Biochemist: Which surface of FliL, a bacterial flagellar protein taken here from Methylococcaceae, does this nanobody cover? The two starting sequences, each numbered sequentially from its first residue, are these.
Target, FliL: MRLSVLLLSFLLMSSWAYANEGSSSGEGGMEYLEITPKITVNLAEPRSYLLVNVQLLAEGPKAVEKLKKHMPAIKHELIMLLSGRSTDSIQTMEQREALRKETAAAIKKTLEHYEDSDGFRDAFFSEFLINY
Starting nanobody: QVQLVESGGGLVQAGGSLRLSCAASGSIFDISQMGWYRQAPGKQREVVATSGYSGRIYYADSVKGRFTISRDNDKNTVDLQMNNLKPEDTADYYCRADAISEDGLITEYWGQGTQVTVSS

Modelled complex:
């Protein structure tokens, strides 16, 4: 009984979350929207690159729709922001946290340009890989 | 397609100055970074200086205080002012630009190089 209920709840929640990628179920609900594909940019050092997986935090289904609408502009801004940094400028936790805050601010500014920033809350790196 | 045209290389005595220029032309949407790289005989290509679109600048430690990079985003040009040149600055200097397509793909472009020779 408990296991069957948990499995059904898990499957329904998983299906609901997947089915609602384009339309969130709750008006005040917080959702993560992943930027896909992962962002890869060249760093300053030859043959070095940064790979990041960016998660966008949005409140409500309208905010999620606006993020999807403006995804090309958001990706472009992030590539411009992240490209050409030296590897030693993105090593420490403080440097990466500063970069995360700068990333969230750049996304908010992009959305404000289109008057579509309401409900965007934050951005996070779920992957941060420097490759030589 | 993007083409990079470099100029300004040559022979100079130690302590002297040169200015390198690079212009990007062709089918350009946006350039996320431009920079100067160099390769001495028998060595790997190394970064000298880069300039990001938003004005972020990086210099290799070996050139800090002597070299100055400047970028004009409207003309898609990048210049390298090289002062107090040393024999160890002798190399082929290459311009690089990373161009972004409208679908977010990055392509790096390189110039043909310009030779800088610093005699003692």
């Amino acid at each position: 009984m408990r296991l069957s209920v948990l499995l059904l709840s898990f499957l329904l929640m998983s299906s609901w979350a997947y089915a609602n990628e384009g339309s969130s179920s709750g008006e005040g609900g917080m959702e993560y929207l992943e930027i896909t594909p992962k962002i890869t940019v060249n760093l300053a050092e030859p043959r070095s690159y940064l790979l990041v997986n960016v998660q966008l935090l949005a409140e409500g289904p309208k905010a999620v729709e606006k993020l999807k609408k403006h995804m090309p502009a958001i990706k472009h801004e992030l590539i411009m922001l992240l490209s050409g940094r030296s590897t030693d400028s993105i090593q420490t936790m403080e440097q990466r946290e500063a970069l995360r805050k700068e990333t969230a601010a750049a996304i908010k500014k992009t959305l404000e340009h289109y008057e579509d920033s309401d409900g965007f809350r934050d951005a996070f790196f779920s992957e941060f890989l420097i490759n030589y | 397609q993007v083409q990079l045209v470099e100029s300004g290389g040559g022979l100079v005595q130690a302590g002297g100055s040169l200015r390198l220029s690079c212009a990007a032309s062709g089918s350009i949407f946006d350039i996320s970074q431009m920079g100067w790289y160099r390769q001495a005989p028998g060595k790997q290509r190394e970064v000298v200086a880069t300039s990001g679109y938003s004005g972020r600048i990086y210099y290799a430690d070996s050139v800090k205080g002597r070299f100055t990079i400047s970028r004009d985003n409207d003309k898609n040009t990048v210049d390298l002012q090289m002062n107090n040149l040393k024999p160890e600055d002798t190399a082929d200097y290459y311009c690089r630009a990373d161009a972004i397509s409208e679908d977010g793909l990055i392509t790096e472009y390189w110039g043909q190089g310009t030779q800088v020779t610093v005699s003692s």

Structural biologist: It covers one face of a target helix, together with a neighbouring strand and the loops beside them. The helix offers His76, Ile79 and Met80, the strand offers Val41 and Asn42, and the loops add Ala44, Pro46 and the stretch from Ser83 to Ser86. So the surface has a greasy centre with polar groups around it, including exposed backbone. On the binder, Asp30, Ser32 and Gln33 of CDR1 and Ile100 and Ile106 of CDR3 all reach it, helped by CDR2 and a few framework residues. Both the structures and the outcomes discussed here come from computation, not measurement, and real binding may differ.

Biochemist: Take Arg96 first, in CDR3. In the starting design, which is the first template, it makes only slight contact with the target's Asn42, Leu43 and Ala44. What does R96T do?

Structural biologist: This variant is a poorer predicted binder than the template, so Arg96 stays. Threonine is shorter and uncharged, and the model gives it no reliable placement. The old contacts are too slight to explain the loss; missing charge and reach are a plausible inference.

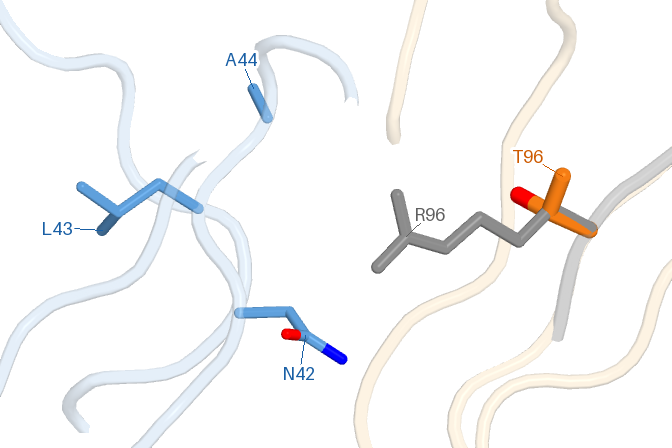
R96T laid onto the earlier design's pose, with the old side chain in gray, the new one in orange and the target's Asn42, Leu43 and Ala44 in blue. The close-ups each come from a single predicted structure, whose polar contacts are dashed; the description keeps to bonds found in a majority of the models.

Biochemist: And R96Y, which puts a large aromatic ring at the same place?

Structural biologist: That replacement also gives a poorer predicted binder, and the template is unchanged. Tyrosine has bulk that threonine lacks, but no positive charge, and its position is again uncertain. Size alone does not seem to stand in for arginine here.

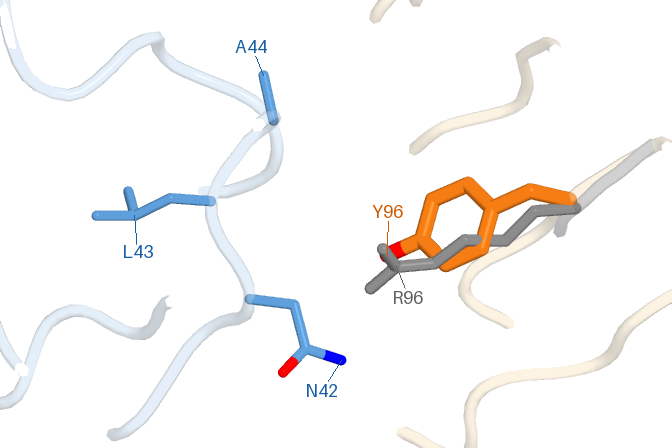
R96Y laid onto the earlier design's pose, near the target's Asn42, Leu43 and Ala44.

Biochemist: Now CDR1. Ser32 sits against the target's Met80. What happens with S32N?

Structural biologist: The S32N variant is a poorer predicted binder, and serine is kept. Asparagine is larger and more polar than serine, and the model cannot place it with confidence. A likely reason is that an amide is a poor partner for the greasy side chain of Met80.

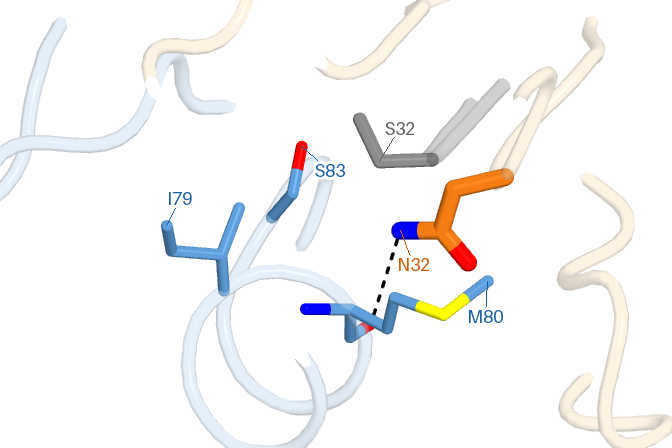
S32N in close-up, with the target's Ile79, Met80 and Ser83.

Biochemist: Two residues earlier, the binder's Asp30 hydrogen-bonds to the target's His76 and also lies against His76 and Met80. What does D30W do?

Structural biologist: It makes a poorer predicted binder, so Asp30 remains in the template. Tryptophan could in principle cover His76 and Met80, but it has no carboxylate to keep the hydrogen bond to His76, and its pose is unclear. Losing that polar partner probably matters.

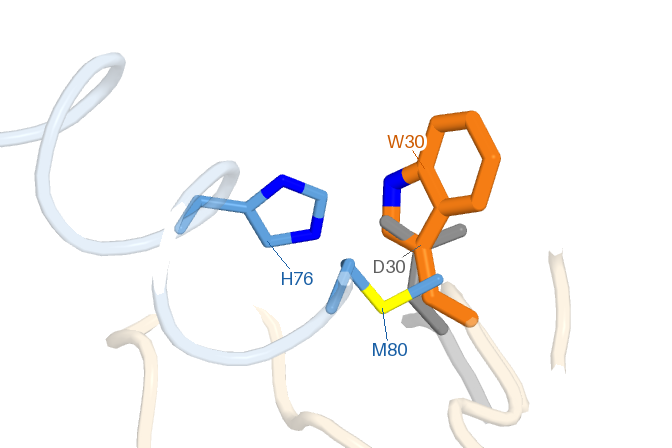
D30W in close-up, with the target's His76 and Met80.

Biochemist: Back to Ser32, this time with S32A, which simply removes the hydroxyl.

Structural biologist: This variant is a much better predicted binder, and S32A is carried forward into the template. Ala32 still rests on Met80, now without a polar group facing it, which may be the gain. Contacts also shift elsewhere: Arg96 now hydrogen-bonds to the backbone of Leu43 and Ala44, and Phe29 reaches His76. In exchange, Gln33 and Asp98 lose their hydrogen bonds to Asn42, and Thr50 leaves Ala44.

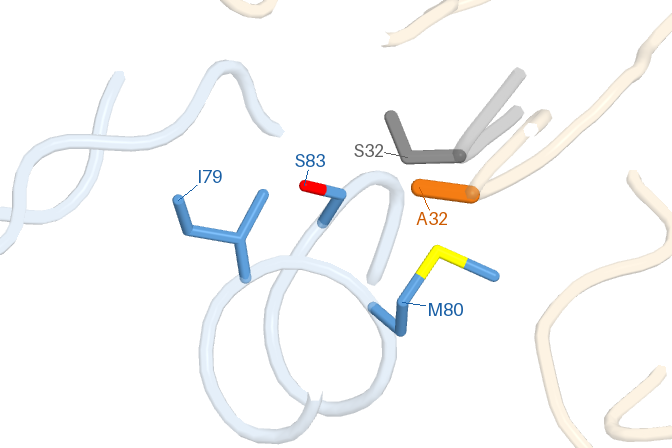
S32A in close-up, with the target's Ile79, Met80 and Ser83.

Biochemist: In this new template, Gln33 of CDR1 lies against the target's Gly84. What about Q33E?

Structural biologist: Q33E is a much poorer predicted binder, and glutamine stays. The two side chains are almost the same size, so the added negative charge is the likeliest cause. The contacts cannot confirm that, because the glutamate has no dependable pose.

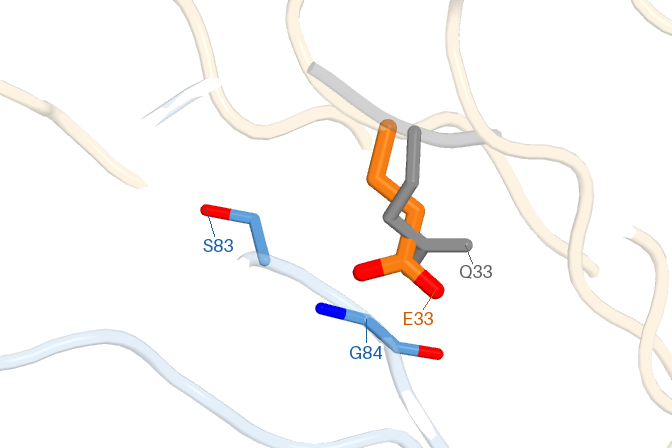
Q33E in close-up, with the target's Ser83 and Gly84.

Biochemist: Asp98, in CDR3, now only grazes the target's Asn42. Does D98G change much?

Structural biologist: It does: the variant is a much poorer predicted binder, and Asp98 is retained. Glycine takes away the whole side chain, charge included. So slight a contact does not account for so large a loss. Glycine also makes a backbone more flexible, so a less settled CDR3 is possible, but that is only an inference.

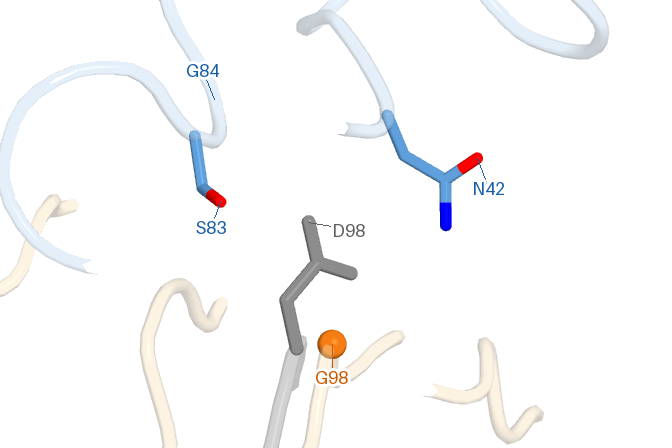
D98G in close-up, with the target's Asn42, Ser83 and Gly84.

Biochemist: Arg96 has a clearer role since S32A came in, with its hydrogen bonds to the backbone of Leu43 and Ala44. R96K keeps the positive charge. Is that enough?

Structural biologist: No, R96K is a much poorer predicted binder, and the template keeps arginine. Lysine only brushes Leu43 and makes neither hydrogen bond. Arg56 in CDR2 also loses its hydrogen bonds to the backbone of Leu81 and Ser83. Arginine's larger hydrogen-bonding group probably suits this backbone better than lysine's single amine, so charge by itself falls short.

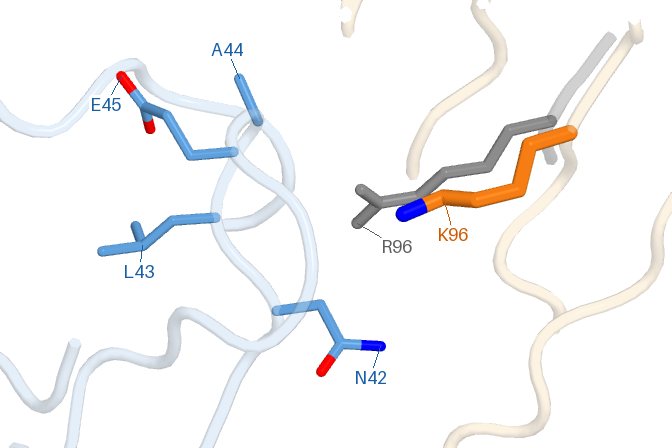
R96K in close-up, with the target's Asn42, Leu43, Ala44 and Glu45.

Biochemist: Further along CDR3, Ile100 rests on the target's His76. What does I100V do, given that it trims the side chain by one carbon?

Structural biologist: The result is a better predicted binder, and I100V joins S32A in the template. Val100 lies against Ile79 and Met80 instead of His76. Ile106 gains contact with Val41, while Phe29 gives up His76. The smaller side chain may simply fit better among the target's apolar residues.

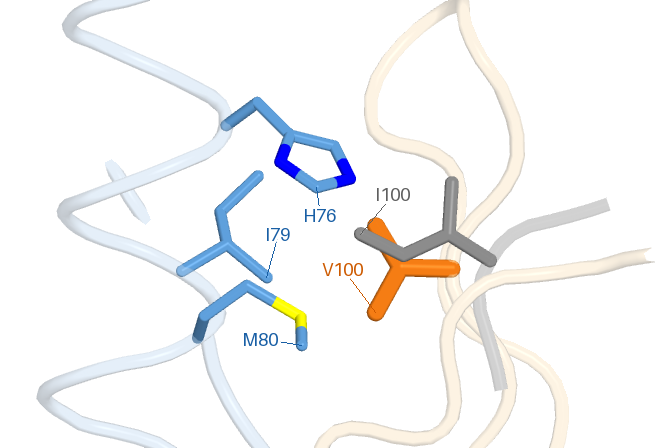
I100V in close-up, with the target's His76, Ile79 and Met80.

Biochemist: Position 32 again. Ala32 sits on Met80, so A32L would offer a larger greasy side chain to a greasy partner.

Structural biologist: Even so, A32L is a much poorer predicted binder, and alanine is kept. The model does not settle on a position for the leucine. Since leucine is as apolar as alanine but far bulkier, lack of room is the natural inference.

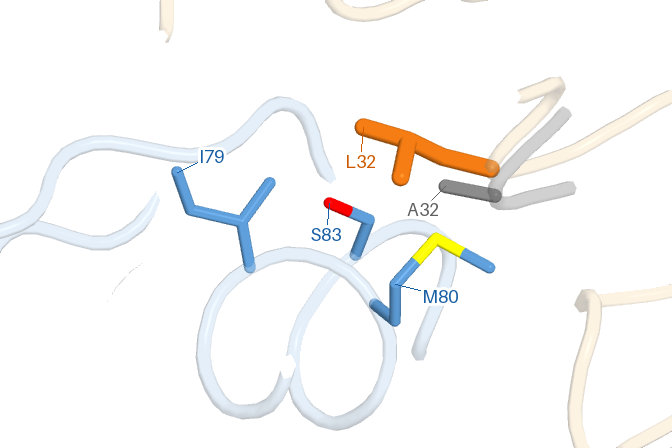
A32L in close-up, with the target's Ile79, Met80 and Ser83.

Biochemist: Asp30 still pairs with His76 and touches Met80. What does D30P do?

Structural biologist: It yields a poorer predicted binder, so aspartate stays. Pro30 keeps the contact with His76 and Met80 but cannot make the side-chain hydrogen bond to His76, which is the simplest explanation. Other contacts move too: Arg96 loses its hydrogen bonds to the backbone of Leu43 and Ala44 and Tyr37 leaves Ala44, while Asp98 regains a hydrogen bond to Asn42 and Thr50 returns to Ala44.

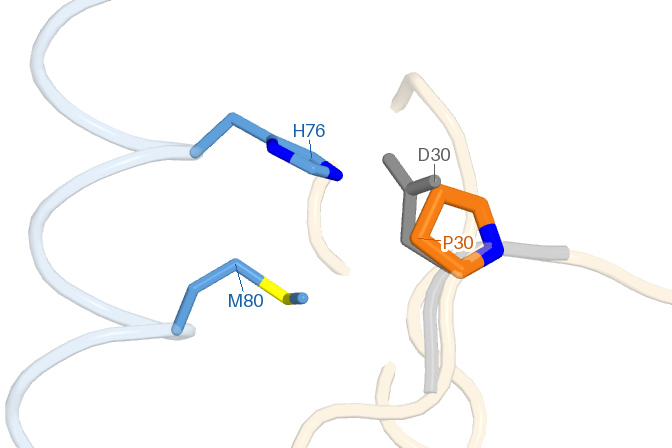
D30P in close-up, with the target's His76 and Met80.

Biochemist: At position 98, Asp98 still makes little contact with Asn42. D98Y brings in a big side chain that can also hydrogen-bond. How does it fare?

Structural biologist: D98Y is a poorer predicted binder, and Asp98 remains. That is striking, because Tyr98 hydrogen-bonds to the backbone of Asn42 and lies against Asn42 and Ser83. Gln33 also gains a hydrogen bond to the backbone of Gly84, and Val100 reaches His76. The contacts do not explain the loss; perhaps the small, negatively charged side chain matters in a way they fail to show.

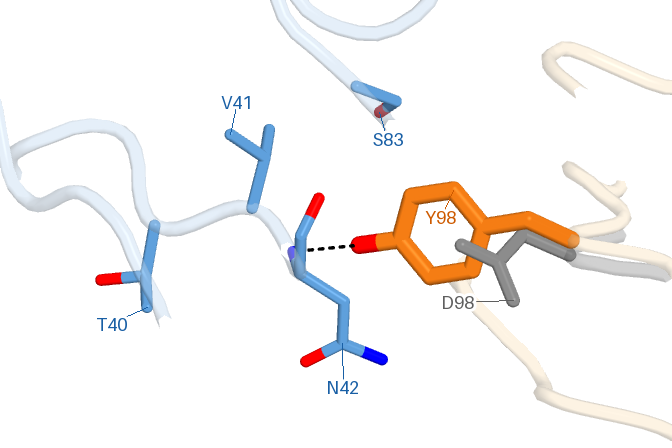
D98Y in close-up, with the target's Thr40, Val41, Asn42 and Ser83.

Biochemist: Gly104, also in CDR3, has no side chain and just grazes the target's Ile79. What does G104L do?

Structural biologist: This one is a better predicted binder, and G104L is carried forward alongside S32A and I100V. Leu104 lies against Lys75, His76 and Ile79, covering helix surface that glycine leaves open. The added apolar contact, above all with Ile79, is a reasonable explanation.

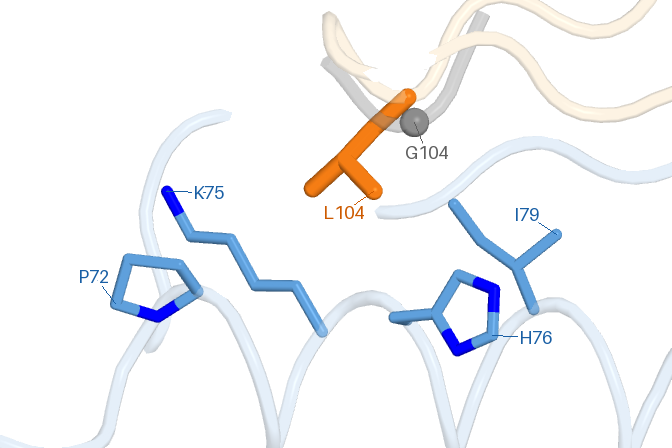
G104L in close-up, with the target's Pro72, Lys75, His76 and Ile79.

Biochemist: Then L104I, which has the same atoms in a different arrangement?

Structural biologist: L104I is a much poorer predicted binder, and leucine stays. Isoleucine touches the same three residues, Lys75, His76 and Ile79, so the contacts offer no explanation. The two side chains differ only in where they branch, so shape is the likely issue.

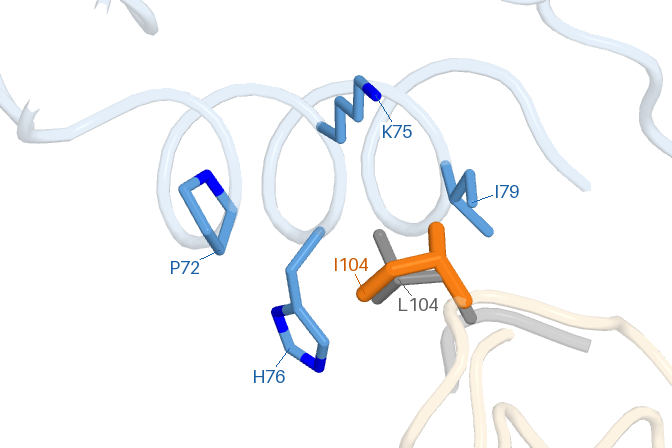
L104I in close-up, with the target's Pro72, Lys75, His76 and Ile79.

Biochemist: Ile106, near the end of CDR3, rests on the target's Val41 and Ile79. What if it turns polar, as in I106Q?

Structural biologist: The variant is a poorer predicted binder, and Ile106 is kept. Gln106 does find polar partners, with hydrogen bonds to the backbone of Asn42 and to Ser83, but it gives up Val41 and Ile79. Val47 also loses its contact with Glu45. The new hydrogen bonds probably do not repay the lost apolar packing.

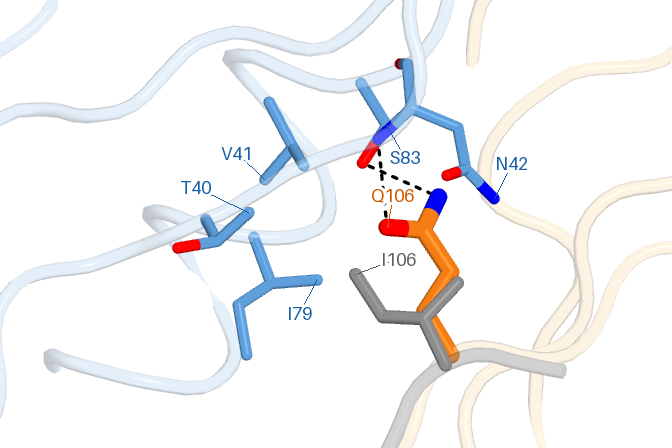
I106Q in close-up, with the target's Thr40, Val41, Asn42, Ile79 and Ser83.

Biochemist: Which design stands at the end?

Structural biologist: The best is the starting nanobody with S32A, I100V and G104L. It is a much better predicted binder than the start, and its modelled interface is confident.
Final nanobody: QVQLVESGGGLVQAGGSLRLSCAASGSIFDIAQMGWYRQAPGKQREVVATSGYSGRIYYADSVKGRFTISRDNDKNTVDLQMNNLKPEDTADYYCRADAVSEDLLITEYWGQGTQVTVSS

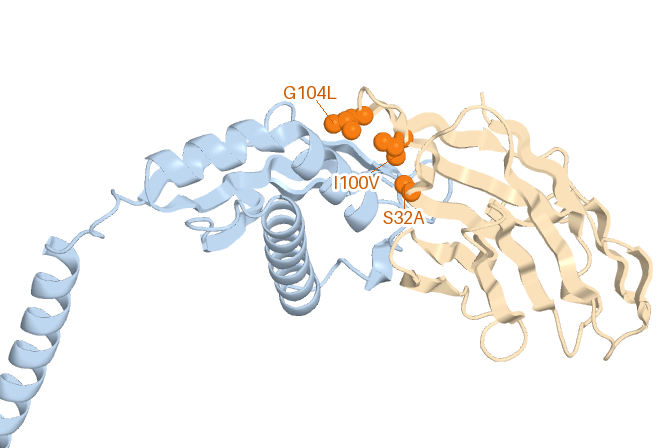
The whole final complex, with the target in pale blue, the binder in pale orange and the side chains that differ from the start as orange spheres.

Biochemist: So what does this target want from a binder?

Structural biologist: The predictions favor apolar side chains of the right size over the helix and strand. Position 32, against Met80, favors small, apolar alanine; serine and asparagine do less well, and leucine seems too big. Position 100 favors valine over isoleucine, the only two compared. Position 104 favors leucine over glycine, but also over isoleucine, so filling the space is not enough without the right shape. Position 106 favors isoleucine against Val41 and Ile79, even when glutamine offers hydrogen bonds in return.

Biochemist: And around that greasy centre?

Structural biologist: There the predictions favor keeping particular polar groups. Asp30 is worth holding for its hydrogen bond to His76, which neither tryptophan nor proline can replace. Arg96 outperforms threonine, tyrosine and lysine, probably through its hydrogen bonds to the target's backbone near Ala44. Gln33 is best left neutral, judging by the one replacement tried. Asp98 beats both glycine and tyrosine, though the reason stays unclear. Tyr37, Val47, Tyr53, Arg56 and Tyr58 also touch the target, but no replacement tests them. What to avoid, then, is bulk at 32, a polar side chain at 106, a negative charge at 33, and the assumption that more contact always means a better predicted binder.